# Designing a minibinder for an Aliidiomarina PadR family transcriptional regulator

Target: MARNESEQIYKGLLDTLVLNVLLAEPNYGFGIKETLREQLGDDADVVKEATLYPLLHRLERKELVLSYRQPGDRGTPRKYYKITQSGHQYLKQQIEAWRQVSALLDRTIFKKD

Starting binder: SKKEIIIEELMDILFSKFNDPDVKDEIGFVAAELYEVIADEEEENEEEKEKKIKELAEKLAKLVNKYNDSEEVKKALEELLAQ

The two are predicted to dock like this:
């Protein structure tokens, strides 16, 4: 398994980013990827399909999202994801945790003469 | 594990082979379920785990063949099952 230090940090953030996309509106796998890539701009390469689809499966298993089928543009069924109340609560906790980490870094690592 | 490395490489191949977002999404769900079964460290029943892996790999192979008959994908799935 190849290891990338920044990739590990982004893995911890990706579930928060995905849930945030779904808070705004339900979406399907490719749509979630494209929304994230637009939001991330220069950092868009951290969003990989090979990472995103397993993440969505785990979020559903944890009941943080639910899925339903709806016709796509050509009538092909699409699997849409919608954030649950538990998922929204988890997202709020994750945002707060990231704010605490940021504050910690500001007063330690980033604080210097 | 070797199976985790193979499934990760397989997913990269699959998403490079298909451009249609709906096809990618359909293949992606099956591949993700397969990945999660392979990566599940808490499953203690190795026989049930291997049975599920085989079932999902066969489902994925049929799905890929429905949209594109790819020897590269077929060989990668055969390698996964041989592990």
């Amino acid at each position: 398994m190849a290891r990338n230090e920044s990739e590990q940090i982004y893995k911890g953030l990706l579930d928060t980013l995905v849930l945030n996309v779904l808070l705004a509106e339900p979406n399907y796998g490719f749509g979630i990827k494209e929304t994230l890539r637009e939001q991330l701009g220069d950092d868009a390469d951290v969003v990989k399909e090979a990472t995103l689809y397993p993440l969505l499966h785990r979020l559903e298993r944890k009941e943080l999202v639910l899925s339903y089928r709806q016709p796509g543009d050509r009538g092909t069924p699409r699997k849409y994801y919608k954030i649950t109340q538990s998922g929204h609560q988890y997202l709020k906790q994750q945002i707060e945790a990231w704010r605490q980490v940021s504050a910690l870094l500001d007063r330690t690592i980033f604080k210097k003469d | 594990s070797k199976k985790e490395i193979i499934i990760e490489e397989l997913m990269d191949i699959l998403f490079s082979k298909f451009n249609d977002p709906d096809v990618k999404d359909e293949i992606g769900f099956v591949a993700a379920e397969l990945y999660e079964v392979i990566a599940d460290e808490e499953e203690e029943n190795e026989e049930e785990k291997e049975k599920k892996i085989k079932e999902l790999a066969e489902k994925l192979a049929k799905l890929v063949n429905k949209y594109n008959d790819s020897e590269e994908v077929k060989k990668a799935l055969e390698e996964l099952l041989a592990q």

All structures and effects described here come from computational predictions of the binding interface, not from measurements.

## Candidate 1

Problem: Where does the binder with F29N and A32G stand against the starting sequence in predicted binding?

Solution: Far ahead, and it becomes the parent sequence. In binder helix 2, Asn29 still lies against target Tyr53 and Lys79, but hydrogen-bonds to Tyr81 where phenylalanine only packed. Binder Gly32 merely grazes target Tyr53 and Pro54, which alanine pressed against. Smaller residues may let the helix sit closer, though neither mutation is tested alone.

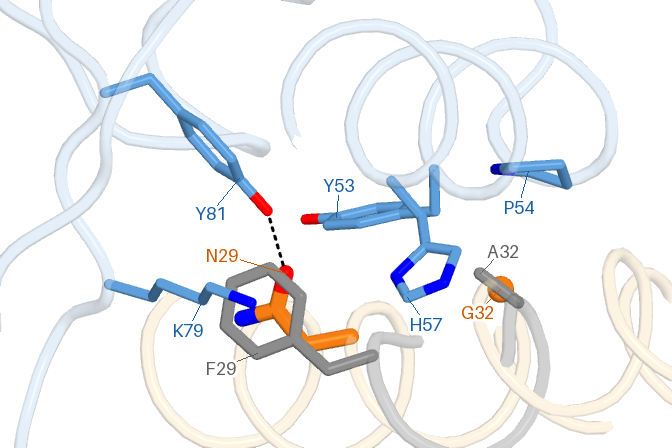
F29N and A32G near target Tyr53, Pro54 and Tyr81, with old side chains gray, new ones orange and target residues blue. Dashes in these pictures mark polar contacts in a single prediction; the text follows the consensus of the predictions, so the two can differ.

## Candidate 2

Problem: Are P21Y, E33Q and Y35N predicted to give tighter binding than the parent sequence?

Solution: No, much weaker. These helix 2 positions still touch target Phe30, His57 and Pro54, respectively, so the contacts do not explain the drop.

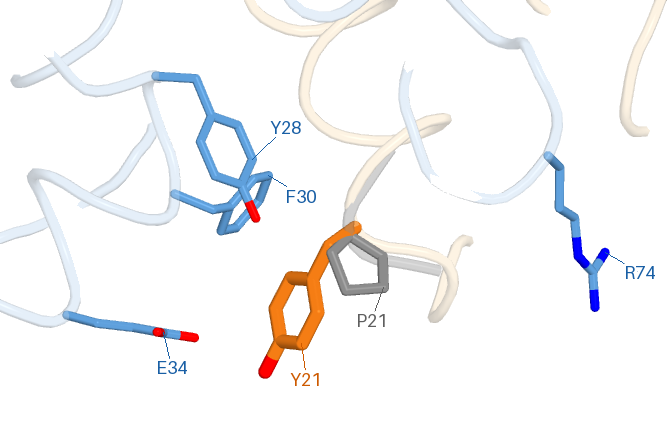
P21Y near target Tyr28 and Phe30.

## Candidate 3

Problem: Is the binder predicted to be worse after F15D and D25H?

Solution: Yes, far worse, with no reliable pose. In the parent sequence, Phe15 of helix 1 rests on target Glu49 and Tyr53, and an aspartate there might repel Glu49. Binder Asp25, in helix 2, hydrogen-bonds to target Tyr53 and the backbone of Gly29 and Phe30, an arrangement histidine probably cannot copy.

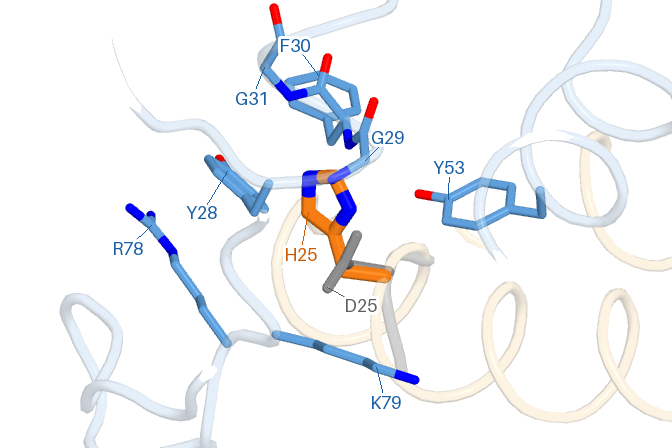
D25H overlaid on the parent's pose, near target Gly29, Phe30 and Tyr53.

## Candidate 4

Problem: Do F15S, Y35H, E36Q and Y67R make the modelled binder less sticky?

Solution: Yes, much less, and its placement becomes uncertain. Binder Glu36, in helix 2, forms salt bridges with target Arg58 and Arg61, which neutral glutamine cannot. Replacing binder Phe15 and Tyr35 may also cost packing, while Tyr67 in helix 3 only brushes target Thr76.

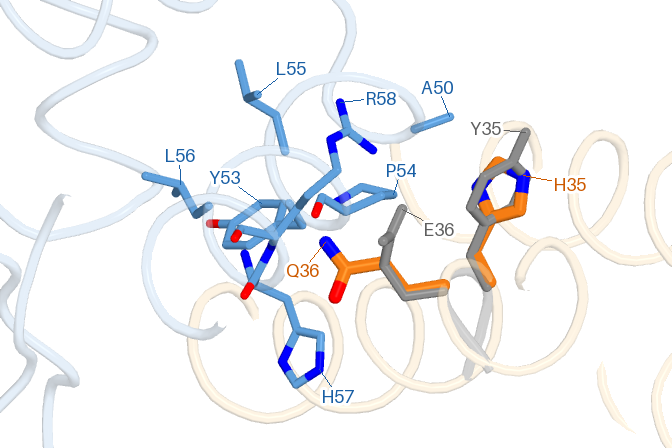
E36Q and Y35H overlaid on the parent's pose, near target Pro54, His57 and Arg58.

## Candidate 5

Problem: What do P21F, D22A and G32A do to predicted binding?

Solution: They impair it severely, leaving no trustworthy pose. Alanine cannot keep binder Asp22's salt bridge to target Arg78. The other mutations add bulk to helix 2 beside target Phe30 and Tyr53, so the cause may be shared.

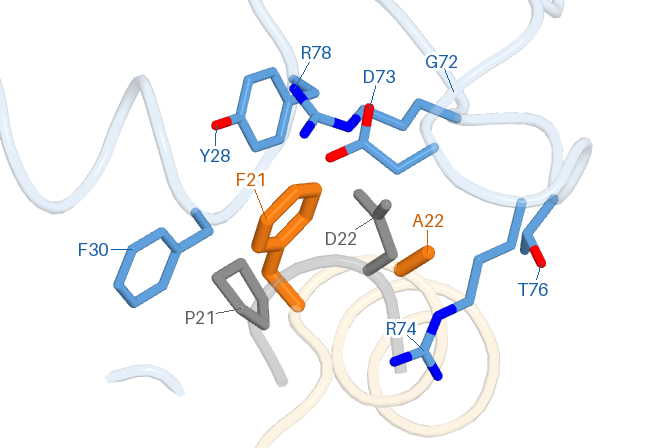
D22A and P21F near target Phe30 and Arg78.

## Candidate 6

Problem: Are P21F, G28F and E36Q a predicted improvement on the parent sequence?

Solution: No, a large step backward, without a dependable pose. Binder position 36 again gives up its charge opposite the target's arginines. Phenylalanine may also crowd helix 2 where binder Gly28 just skims target Tyr53.

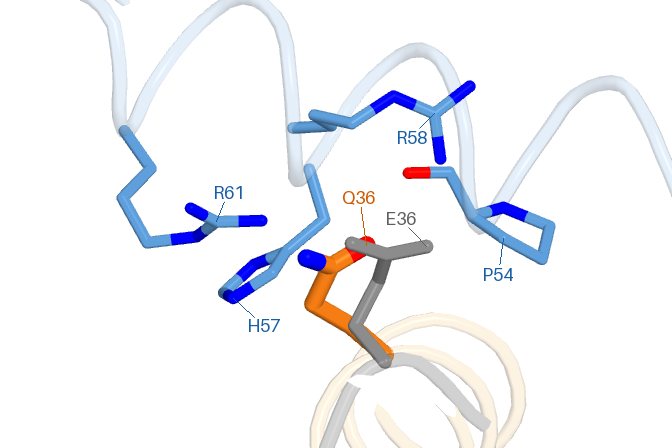
E36Q overlaid on the parent's pose, near target Arg58 and Arg61.

## Candidate 7

Problem: Where do E9K, Y35L and E36S place the binder relative to the parent sequence?

Solution: Ahead in predicted binding, making this the new parent sequence. Binder Leu35 keeps tyrosine's contact with target Pro54 and adds Ala50. Binder Ser36 trades the arginine salt bridges for a hydrogen bond to target His57, so those bridges appear dispensable. Position 9 in helix 1 has no steady contact before or after. Binder Asn29 loses its hydrogen bond to target Tyr81, suggesting that it too is optional.

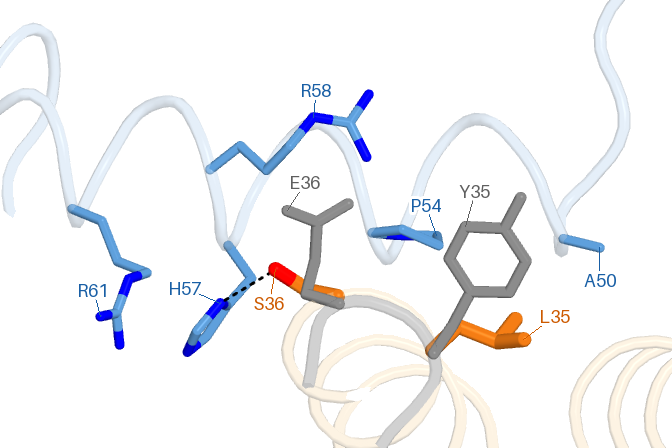
E36S and Y35L near target Ala50, Pro54 and His57.

## Candidate 8

Problem: With F15Q, P21N, S36D and N65S, is tighter binding expected?

Solution: Yes, and all are carried into the new parent sequence. Binder Asp36 keeps the hydrogen bond to target His57 and restores salt bridges to Arg58 and Arg61, plausibly because it is both short and acidic. Binder Gln15 gives up phenylalanine's packing on target Tyr53 but hydrogen-bonds to Glu49. Binder Asn21 touches target Phe30 as proline did, and position 65 in helix 3 still has no steady contact.

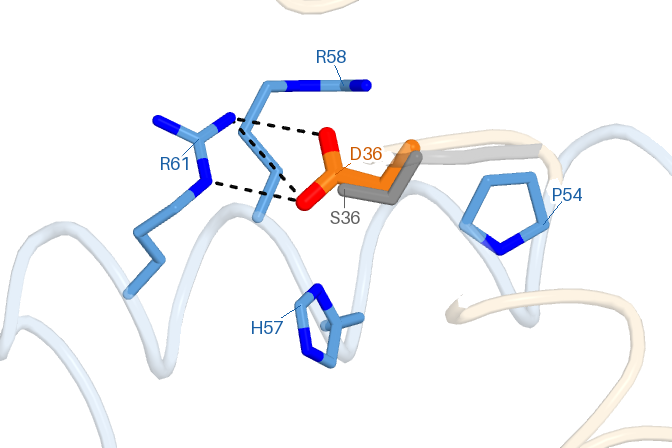
S36D near target His57, Arg58 and Arg61.

## Candidate 9

Problem: Do D25M and G32S make a worse binder in the prediction?

Solution: Yes, much worse, with no convincing pose. Methionine cannot replace binder Asp25's hydrogen bonds to the target backbone and Tyr53. Serine may also crowd the spot where binder Gly32 skims target Tyr53, Pro54 and His57.

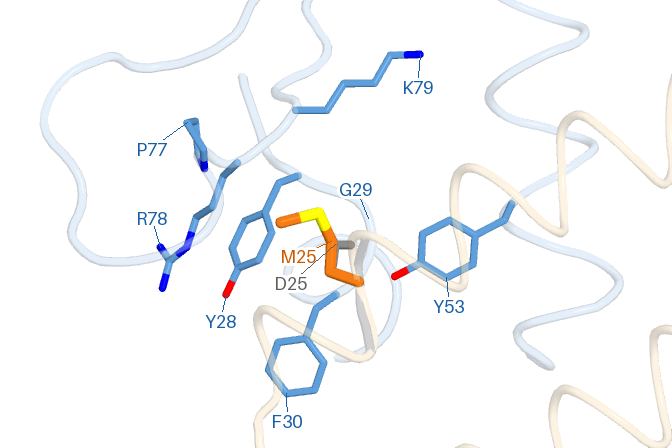
D25M overlaid on the parent's pose, near target Gly29, Phe30 and Tyr53.

## Candidate 10

Problem: Is the binder expected to be less sticky with E33K, L35M and D36E?

Solution: Yes, far less. Binder Glu36 keeps the salt bridges but loses the hydrogen bond to target His57 and the packing on Pro54, perhaps through its extra length. Binder positions 33 and 35 keep their partners, but Asp40, in a binder loop, loses its salt bridge to target Arg61.

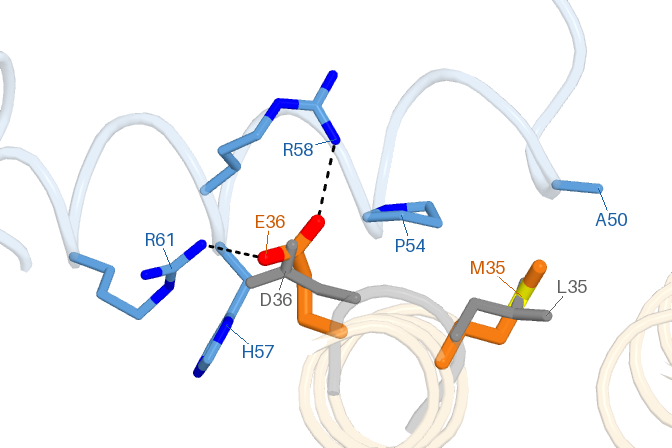
D36E and L35M near target Pro54, His57 and Arg61.

## Candidate 11

Problem: How do N21S and E42R affect modelled binding?

Solution: They impair it greatly. Binder Ser21 still touches target Phe30. Loop position 42, previously without a steady contact, now puts positive charge near target Arg61, and binder Asp40's salt bridge to that residue disappears. Repulsion is a likely contributor.

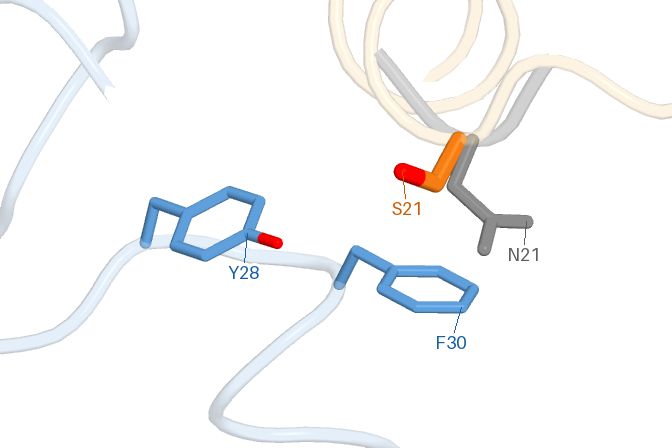
N21S near target Tyr28 and Phe30.

## Candidate 12

Problem: Do D25A, N29D, L35P and D36E improve on the parent sequence?

Solution: No, they are a major predicted setback, and the pose becomes unreliable. Alanine removes binder Asp25's hydrogen-bonding group, and proline may distort helix 2 opposite target Pro54. Either could obscure the effects of the other mutations.

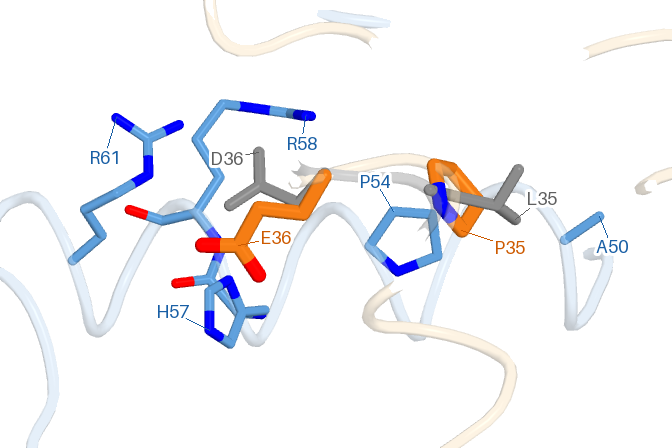
D36E and L35P overlaid on the parent's pose, near target Pro54, His57 and Arg58.

## Candidate 13

Problem: Where does predicted binding stand after E8Y, M11A and L35V?

Solution: Far behind the parent sequence. In binder helix 1, Tyr8 adds a hydrogen bond to the backbone of target Ala50, but Ala11 loses methionine's packing on Glu49 and Ala50. Binder Val35 still touches target Pro54, while Asp36 no longer does. The lost packing may outweigh the new bond.

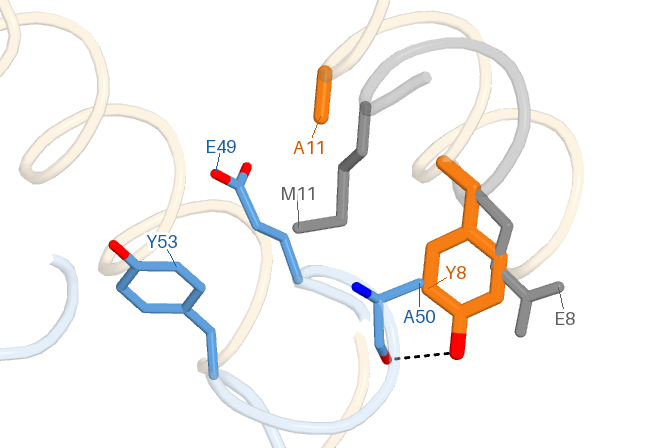
M11A and E8Y near target Glu49 and Ala50.

## Candidate 14

Problem: Does the model bind more tightly with N21K, D36I and Y67K?

Solution: No, predicted binding is weaker. Binder Ile36 packs where aspartate did but makes no hydrogen bond or salt bridge, which probably costs it. Binder Lys21 pairs with target Asp73 yet approaches the like-charged Arg78. Binder position 67 has no steady contact either way.

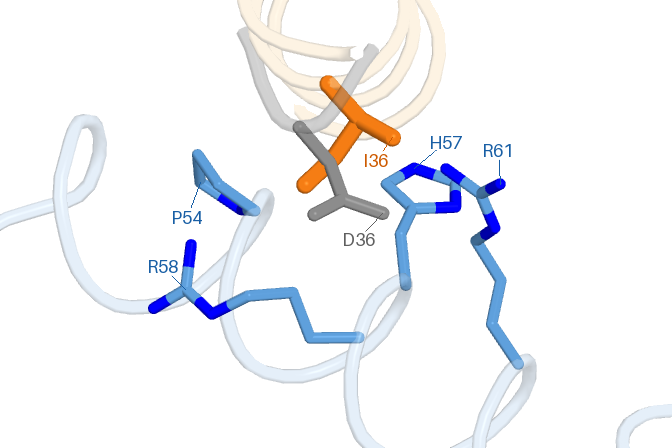
D36I near target His57, Arg58 and Arg61.

## Candidate 15

Problem: Is this a worse binder after M11I, G28F, N29Y and D36Y?

Solution: Yes, it is predicted to be far worse, despite new contacts. Binder Ile11 keeps methionine's partners, Phe28 packs against target Glu49 and Tyr53, and Tyr29 shifts from target Tyr53 to His57. Binder Tyr36 hydrogen-bonds to target Arg61 but forfeits the salt bridges and its bond to His57. The added rings may keep helix 2 from seating well.

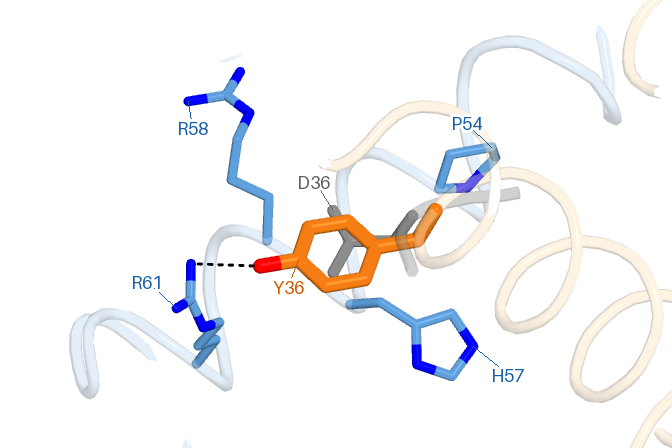
D36Y near target His57, Arg58 and Arg61.

## Candidate 16

Problem: Do E8W, N21E, D25L and D36G reduce predicted stickiness?

Solution: Yes, sharply, and no credible pose emerges. Leucine and glycine remove the polar groups through which binder Asp25 and Asp36 hold the target. That probably matters more than the changes beside target Ala50 and Phe30.

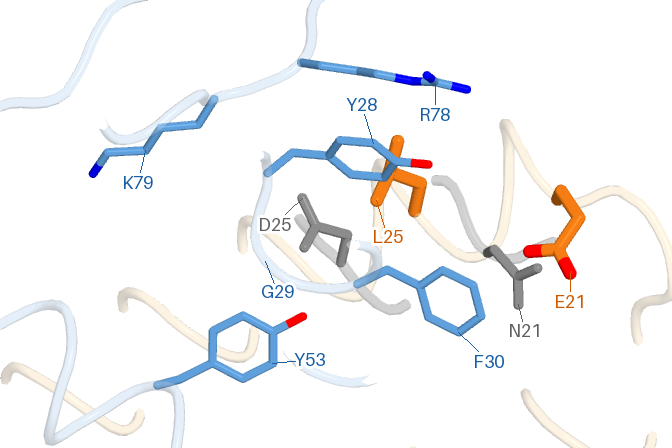
D25L and N21E overlaid or shown near target Gly29, Phe30 and Tyr53.

## Candidate 17

Problem: What is the expected effect of D22H, G32A, L35I and D36E on binding?

Solution: They impair it badly, leaving the pose uncertain. Histidine removes binder Asp22's negative charge opposite target Arg78. The other mutations reshape the stretch of helix 2 facing target Pro54, so no single cause stands out.

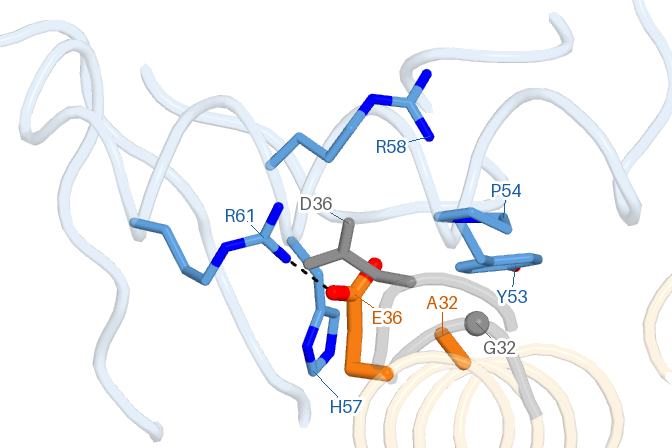
D36E and G32A near target Tyr53, Pro54 and His57.

## What this target wants

Candidate 8 is the best design, predicted to bind far better than the start through a confidently modelled interface. It carries E9K, F15Q, P21N, F29N, A32G, Y35L, E36D and N65S.

Final binder: SKKEIIIEKLMDILQSKFNDNDVKDEIGNVAGELLDVIADEEEENEEEKEKKIKELAEKLAKLVSKYNDSEEVKKALEELLAQ

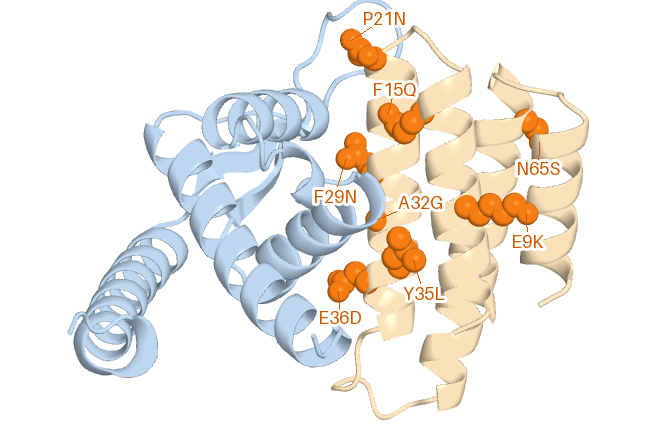
The final complex, with the target pale blue, the binder pale orange and side chains that differ from the start as orange spheres.

Mutations always come in groups, so preferences at single positions are inferences. The predictions favor aspartates along binder helix 2. Asp25 bonds to target Tyr53 and the Gly29 and Phe30 backbone, and every candidate replacing it loses a reliable pose. Binder Asp22 pairs with target Arg78. Binder position 36 seems to suit a short side chain that hydrogen-bonds to target His57, preferably aspartate, which also reaches Arg58 and Arg61. Binder Asp40 adds a salt bridge to that same Arg61.

The predictions also favor binder Gly28, Asn29 and Gly32 facing target Tyr53, Leu35 against target Pro54, and Met11 and Gln15 beside target Glu49. They disfavor bulky rings in the middle of helix 2, shortening binder Met11, and positive charge near the target's arginines.